The target is a VWA-like domain-containing protein from a Gammaproteobacteria bacterium.

Target sequence: MIVAVDTSGSISETEIEQFISEIDAIKSLLRARITLLACDAGLAPDCPWVFESWDEFRLPGNIIGGGGTRFTPVFDWADMQDSAPDLLVYFTDADGPFPQQMPQYPVLWLVKGKTAVPWGQRVQLN

Starting antibody Fv, numbered sequentially along each chain: VH: QVQLQQPGAELVMPGASVKLSCKASGYSFTRYIMHWVKQRPGEGLEWIGEIGTRSGRTNDNQKFKGKATLTVDKSSSTAYMQLSSLTSEDSAVYYCARPAKPNWFDDGLAYWGQGTSVTVSS VL: DIQMTQSPSSLSASLGGKVTITCKASQDIYNVLAWYQHKPGKGPRLLIHYASKLEPGIPSRFSGSGSGRDYSFSISNLEPVDIATYYCLQQYDGLTFGAGTKLELK

This is the structural model for those sequences.
Amino acid sequence: MIVAVDTSGSISETEIEQFISEIDAIKSLLRARITLLACDAGLAPDCPWVFESWDEFRLPGNIIGGGGTRFTPVFDWADMQDSAPDLLVYFTDADGPFPQQMPQYPVLWLVKGKTAVPWGQRVQLN
Amino acid sequence: QVQLQQPGAELVMPGASVKLSCKASGYSFTRYIMHWVKQRPGEGLEWIGEIGTRSGRTNDNQKFKGKATLTVDKSSSTAYMQLSSLTSEDSAVYYCARPAKPNWFDDGLAYWGQGTSVTVSS
Amino acid sequence: DIQMTQSPSSLSASLGGKVTITCKASQDIYNVLAWYQHKPGKGPRLLIHYASKLEPGIPSRFSGSGSGRDYSFSISNLEPVDIATYYCLQQYDGLTFGAGTKLELK
Repeated sequence: MIVAVDTSGSISETEIEQFISEIDAIKSLLRARITLLACDAGLAPDCPWVFESWDEFRLPGNIIGGGGTRFTPVFDWADMQDSAPDLLVYFTDADGPFPQQMPQYPVLWLVKGKTAVPWGQRVQLN
Repeated sequence: QVQLQQPGAELVMPGASVKLSCKASGYSFTRYIMHWVKQRPGEGLEWIGEIGTRSGRTNDNQKFKGKATLTVDKSSSTAYMQLSSLTSEDSAVYYCARPAKPNWFDDGLAYWGQGTSVTVSS
Repeated sequence: DIQMTQSPSSLSASLGGKVTITCKASQDIYNVLAWYQHKPGKGPRLLIHYASKLEPGIPSRFSGSGSGRDYSFSISNLEPVDIATYYCLQQYDGLTFGAGTKLELK
């Protein structure tokens, strides 16, 4: 599955730690292979990071964020892969421009704050 | 060598539809988003929309909702834009354009077709 | 919708001189902005992307700067080949061109 983390300037260090704890919980529960993406206004240069089901999950220490927020780069990257993911999970405050059309695979938005999402399934964090 | 080939001109009747083509060559067609841009005579450039050439998913300028429909044919490496219910406001040059890189934060449109001049007869 | 206000609408300048064109966005666009040269009968030419990154093959006399909502584009040592219309393009949320700046030489 693909996991995307919003690294925009509106996301605090405490909120990043919460996103990581939720990713670790999902990985443990599902015994899933995770492809991690980080995105502010664009994808982080060194993504993706791949964690096999038996790997320890750790946030890469070289993620640079703090720019704006765009969600489209994550979905454009996913569309370019040879196969679609079984699930894409996006941790965000949902404060940025969205792709107009949802992809053919399930999308779960784990949202900090009150902002709605235009499509996919929304789960409130906290 | 990257090339985007467009027909030079189209003369069409009011109320009709036209389907404009943009044939790509010299690169892997499905690795780059295709954009469409309009320019009326004596006016500036206006974005119509974009299409993922592998997925077929679009992001459209709401101004062109119901006017322009973007499609692709992966087997022929060709992007299409259909313009419907043509009026004199649709008389313009229409460009296709592709980004420099498949990188999703590099948004510069580096490669452009020569444009198709659409004239809606009065 | 993000609006782009480009100024001036036209310029007249001397050979070897310097010109500056500005674009103001209606909101922060986080440097997701490009500059284009457009000559009649040709497709637009990308000069600069991400506000300040010069495209391969573009002379260093072209430059871009800015952040937030306010962006600038400059041409130094003006040459006759620089006669064109110039556009900014934001790509942060959809795509919006500025209205354009026609450059003429005196």

Every structure and every effect on binding described here is computed rather than measured.

What happens when S55V and R57S go into CDR-H2 of VH? The variant underperforms the starting design in silico by a wide margin. Originally, VH Ser55 hydrogen-bonds to target Asp79, while VH Arg57 forms a salt bridge with that aspartate and reaches target Gln101 and Pro103. Valine has no hydroxyl and serine no charge, so Asp79 probably loses both partners, though the variant cannot be placed reliably on the target.

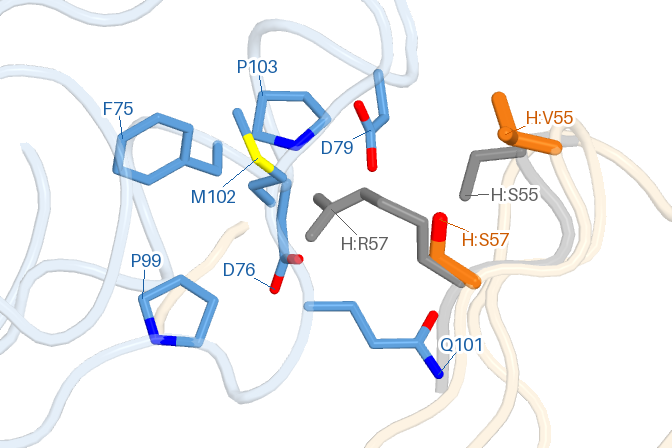
VH R57S and S55V are laid onto the earlier pose near target Asp79 and Gln101, with old side chains gray, new ones orange and target residues blue. In every panel, a dashed line is a polar contact in that particular model; the discussion ignores those that don't recur across predictions.

How does VH fare with G52V in CDR-H2 and W104Y in CDR-H3? This pair outperforms the start in silico and becomes the current lead. VH Gly52 has no stable contact, whereas valine rests against target Asp79 and Met80. The smaller ring of VH Tyr104 keeps target Pro73 and Asp76 but gives up Leu43, Trp77 and Met80. Nearby, VH Arg31 and Arg54 pick up target Met80, while VH Arg57 loses its hold on target Pro103 and the Gln101 backbone. Better packing around Met80 may explain the gain, but neither change is tested alone.

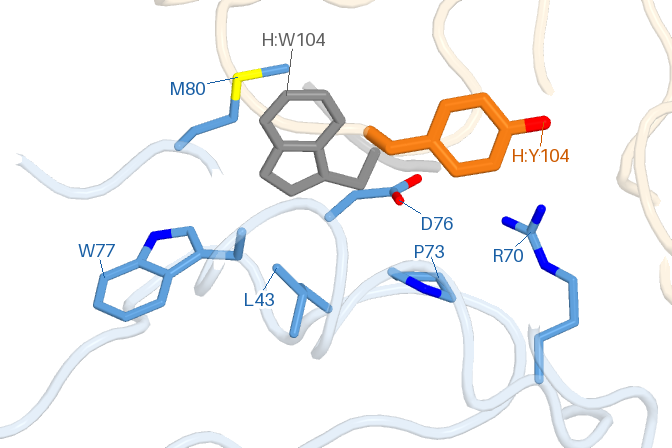
VH W104Y is shown with target Leu43, Pro73, Asp76, Trp77 and Met80.

What about VH R57N together with Y30H in CDR-L1 of VL? In silico, it badly underperforms the current lead. There, VH Arg57 pairs with target Asp76 and Asp79, and VL Tyr30 lies against target Gly68. The variant's pose is uncertain, but a short, neutral asparagine seems a poor substitute between two acids.

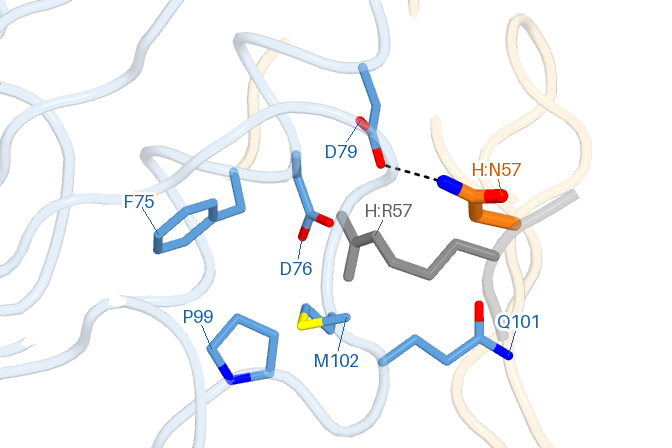
VH R57N appears with target Asp76, Asp79 and Gln101.

Where do VH Y32F, VL Y30N and VL V32T, all in the first CDR loops, take the design? It underperforms heavily in silico. In the current lead, VH Tyr32 only grazes target Met80, while VL Tyr30 and Val32 cover target Gly68 and Arg70. Polar replacements in VL may pack less well on this loop, although no dependable pose confirms it.

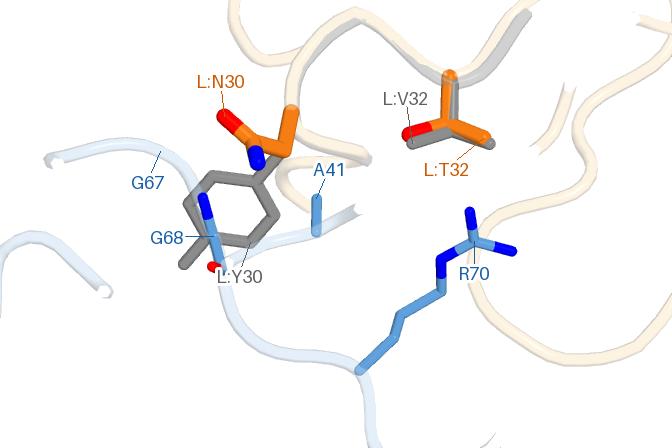
VL Y30N and V32T are overlaid on the earlier pose beside target Gly67, Gly68 and Arg70.

What comes of VH R54Y, VH F105M and VL V32E? The trio underperforms by a long way in silico. In CDR-H2, VH Tyr54 still touches target Gln81 and Asp82 but lacks arginine's hydrogen bonds to their backbone. In CDR-H3, VH Met105 loses the ring's contact with target Leu43. VL Glu32 merely brushes target Arg70, where valine packs, so an opposite charge does not guarantee a salt bridge.

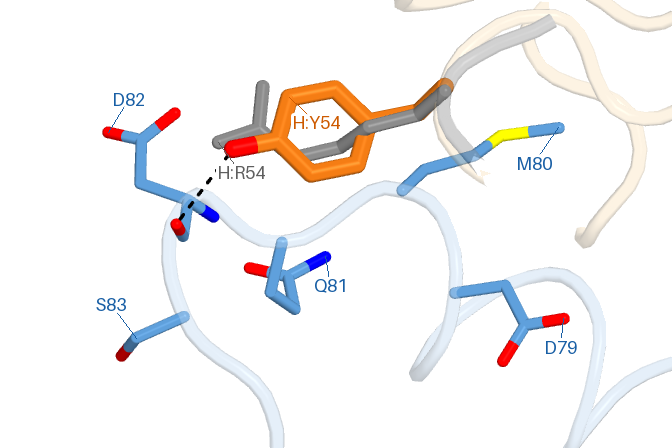
VH R54Y sits beside target Met80, Gln81 and Asp82.

How do two arginines in VL, Y30R and Y92R, compare? They sharply underperform the current lead in silico. VL Tyr92, in CDR-L3, hydrogen-bonds to the backbone of target Thr69 and nestles against Thr69, Arg70 and Pro97, while VL Tyr30 covers target Gly68. Trading both rings for positive charges near Arg70 plausibly costs packing and adds repulsion, but the new contacts are unresolved.

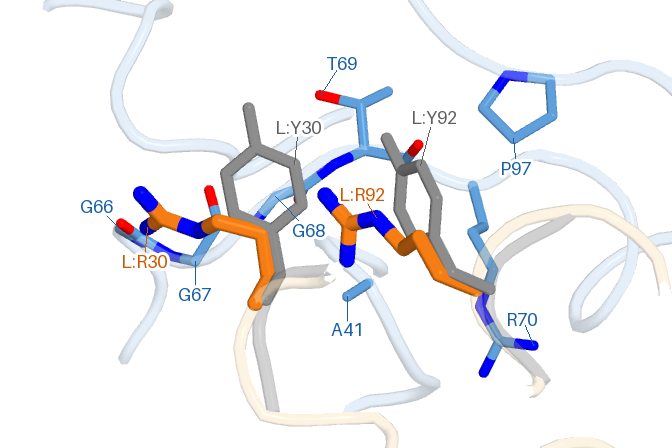
VL Y92R and Y30R are placed on the earlier pose with target Gly68, Thr69, Arg70 and Pro97.

And VH F105Y combined with VL Y92K? The computed result is another large underperformance, with no trustworthy pose. The first change adds a hydroxyl to a ring touching the hydrophobic target Leu43. The second replaces a ring with a positive charge beside target Arg70. Either could be responsible.

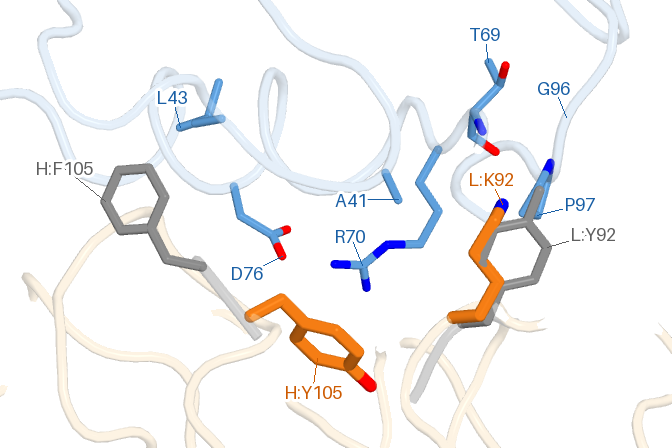
VL Y92K and VH F105Y are superimposed on the earlier pose near target Leu43, Arg70 and Pro97.

What do S55A and N59L do in CDR-H2 of VH? They underperform the current lead in silico. VH Ala55 still touches target Asp79 but cannot supply serine's hydrogen bond, while VH Leu59 meets target Gln100 just as asparagine does. VH Arg31 and Thr58 also lose polar links to the target. Packing alone apparently does not make up for these bonds.

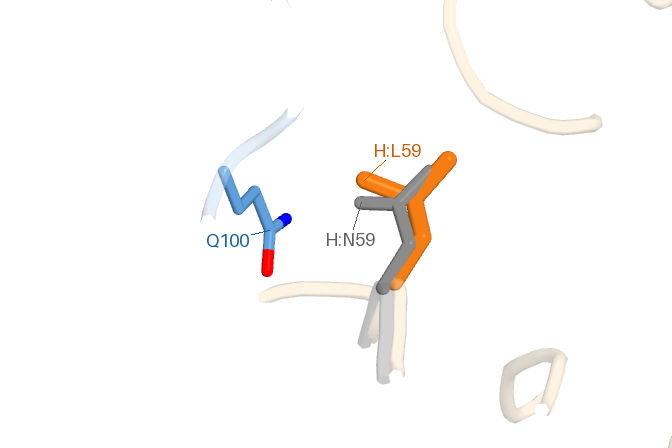
VH N59L is drawn next to target Gln100.

How does a pair of tyrosines, VH N59Y and VL D93Y, turn out? This design underperforms severely in silico. The original side chains lie against target Gln100 and Pro97, respectively. Bulky rings may crowd that loop, but without a reliable pose this remains a guess.

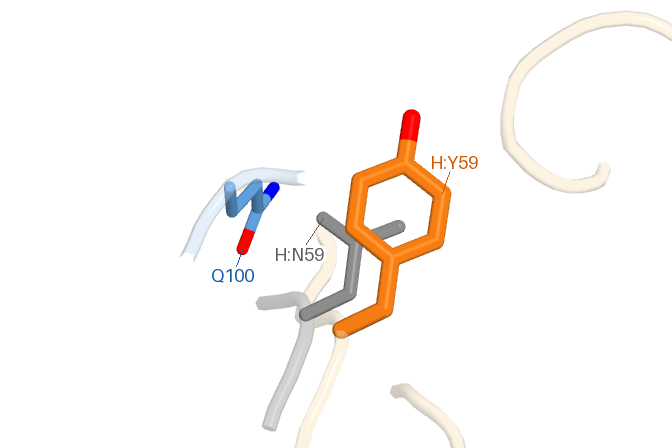
VH N59Y is shown alongside target Gln100.

What follows from VH T53I, VH Y104F and VL Y92R? In silico, the combination greatly underperforms, and its placement is unclear. VH Thr53, in CDR-H2, has no lasting contact to lose, and VH Tyr104 sheds its hydroxyl near target Pro73 and Asp76. Losing the VL Tyr92 ring beside target Arg70 is a recurring suspect, though never an isolated one.

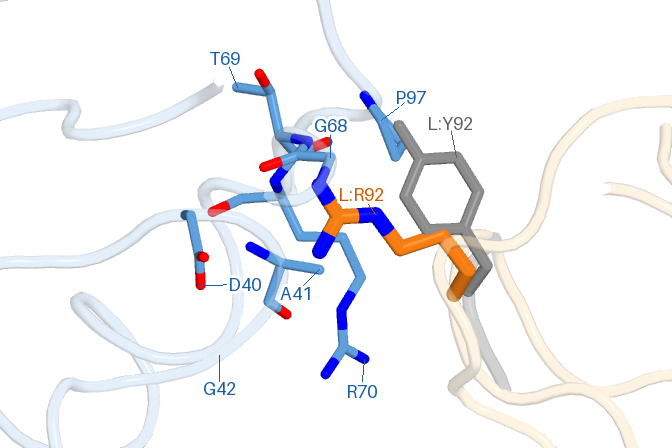
VL Y92R is laid over the earlier pose with target Thr69, Arg70 and Pro97.

What if each VH loop takes one change, with I33V, T58I and N103F? The variant outperforms the current lead in silico and replaces it, carrying all three forward. VH Val33 keeps target Met80 but no longer reaches Asp76. VH Ile58 loses threonine's side-chain hydrogen bond to target Gln101 and retains the backbone one. VH Phe103 meets target Trp77, as asparagine does. An aromatic ring may suit that tryptophan better, but the contacts alone do not explain the gain.

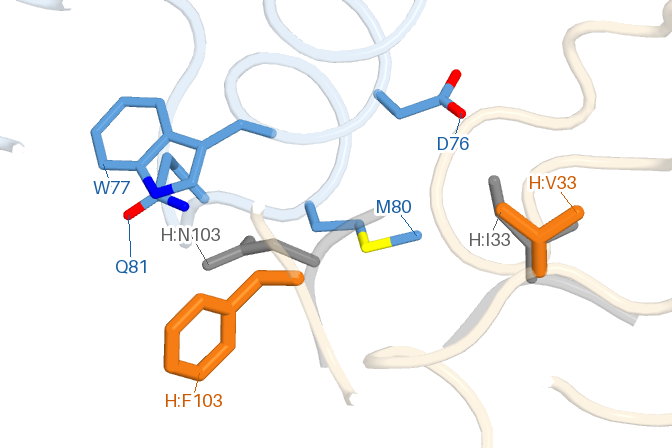
VH N103F and I33V appear with target Asp76, Trp77 and Met80.

How does this design respond to VH R57T and Y104R? It underperforms drastically in silico. In the current lead, VH Arg57 bridges target Asp76 and Asp79 and hydrogen-bonds to the Phe75 backbone, while VH Tyr104 now leans on target Leu43. No clear pose emerges, but threonine probably cannot span that acidic patch, and an arginine in another loop does not appear to compensate.

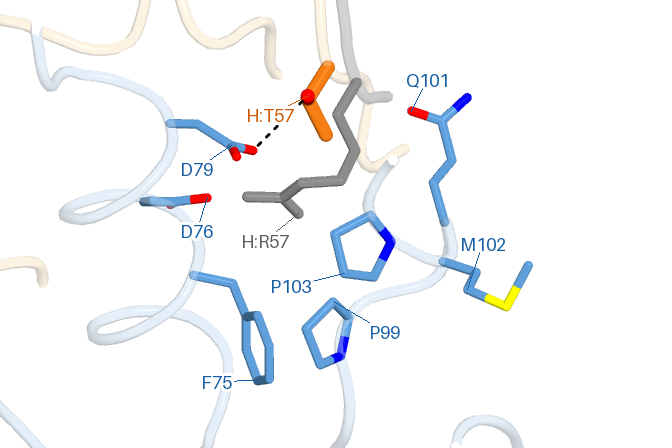
VH R57T is pictured with target Phe75, Asp76, Asp79 and Gln101.

What is the effect of two leucines in VH, R54L and F103L? The pair underperforms in silico. VH Leu103 keeps target Trp77 and adds Met80. VH Leu54 also touches Met80, but forfeits arginine's hydrogen bond to the target Gln81 backbone and its salt bridge with Asp82. Those polar losses are the likelier cause.

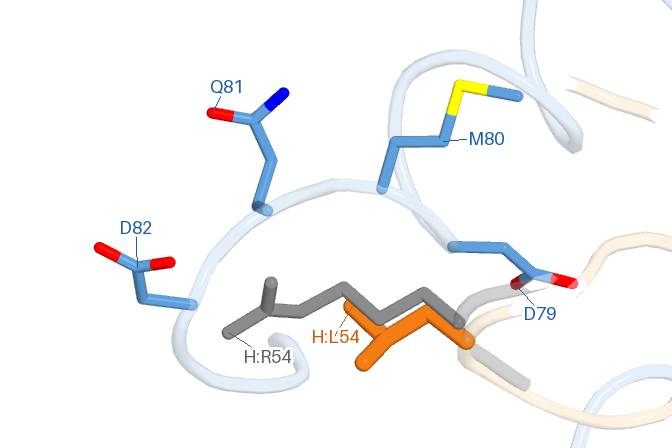
VH R54L lies near target Met80, Gln81 and Asp82.

What about V33P, Y104S and D107N, all in VH? Together they underperform by a large margin in silico. VH Pro33 still contacts target Met80, VH Ser104 loses tyrosine's contact with target Leu43, and VH position 107, in CDR-H3, has no stable partner before or after. So small a shift hardly explains the drop, although proline might distort CDR-H1.

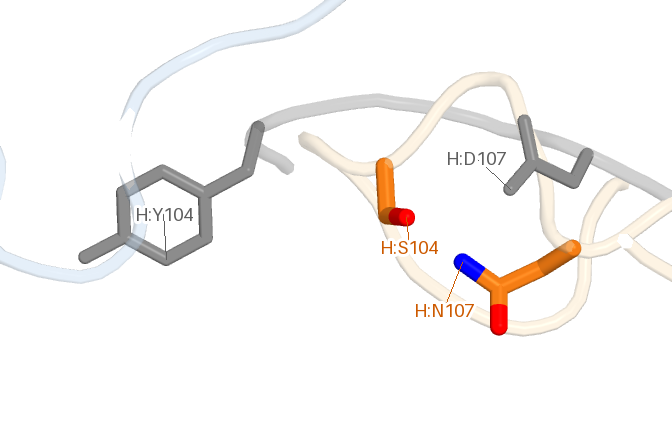
VH Y104S and D107N are shown with the old binder laid onto the new pose and no target residue close enough to draw.

How do VH R54N and Y104E compare? They perform about level with the current lead in silico, and neither is kept. VH Asn54 gives up the salt bridge to target Asp82 but hydrogen-bonds to the backbone of Asp79 and Gln81. VH Glu104 loses target Leu43 and finds no steady replacement. Unless the changes offset each other, backbone bonding may matter more than charge at VH position 54, and the ring at VH position 104 may be dispensable.

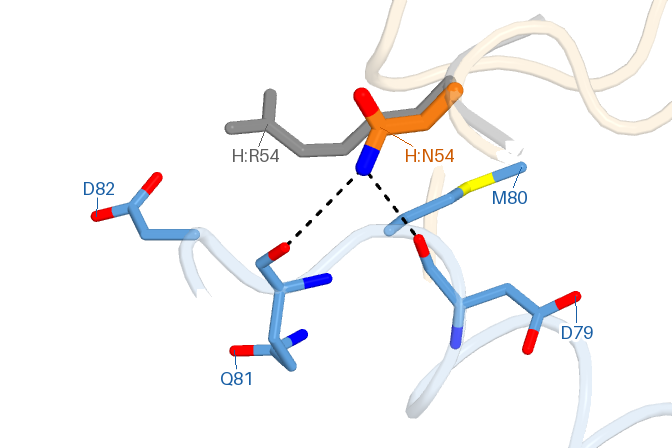
VH R54N is seen with target Asp79, Gln81 and Asp82.

The best design overall carries VH I33V, G52V, T58I, N103F and W104Y, with VL unchanged. It outperforms the start in silico, and its interface is predicted with confidence.

Final sequence: VH: QVQLQQPGAELVMPGASVKLSCKASGYSFTRYVMHWVKQRPGEGLEWIGEIVTRSGRINDNQKFKGKATLTVDKSSSTAYMQLSSLTSEDSAVYYCARPAKPFYFDDGLAYWGQGTSVTVSS VL: DIQMTQSPSSLSASLGGKVTITCKASQDIYNVLAWYQHKPGKGPRLLIHYASKLEPGIPSRFSGSGSGRDYSFSISNLEPVDIATYYCLQQYDGLTFGAGTKLELK

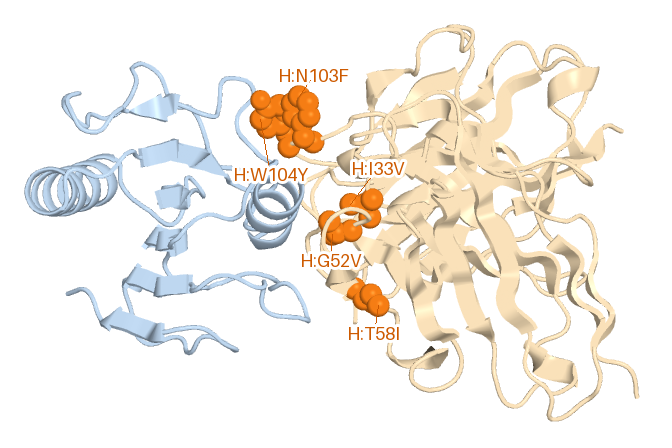
The whole final complex shows the target in pale blue, the binder in pale orange and side chains that differ from the start as orange spheres.

So what does this target want? Because changes always come in groups, each preference is an inference. At the target's acidic helix, the predictions favor VH Arg57 against Asp76 and Asp79, with a small hydrogen-bond donor such as VH Ser55 alongside. They favor compact hydrophobic side chains at VH positions 33 and 52 around target Met80, and rings at VH positions 103 and 105 near target Trp77 and Pro73. VH position 54 does best with arginine or asparagine, both able to bond to the target backbone. In VL, the predictions favor keeping Tyr30, Val32 and Tyr92 against the target loop from Gly67 to Arg70.

They disfavor shortening VH Arg57, placing a positive charge at VL position 92, and adding bulky rings beside target Pro97 and Gln100.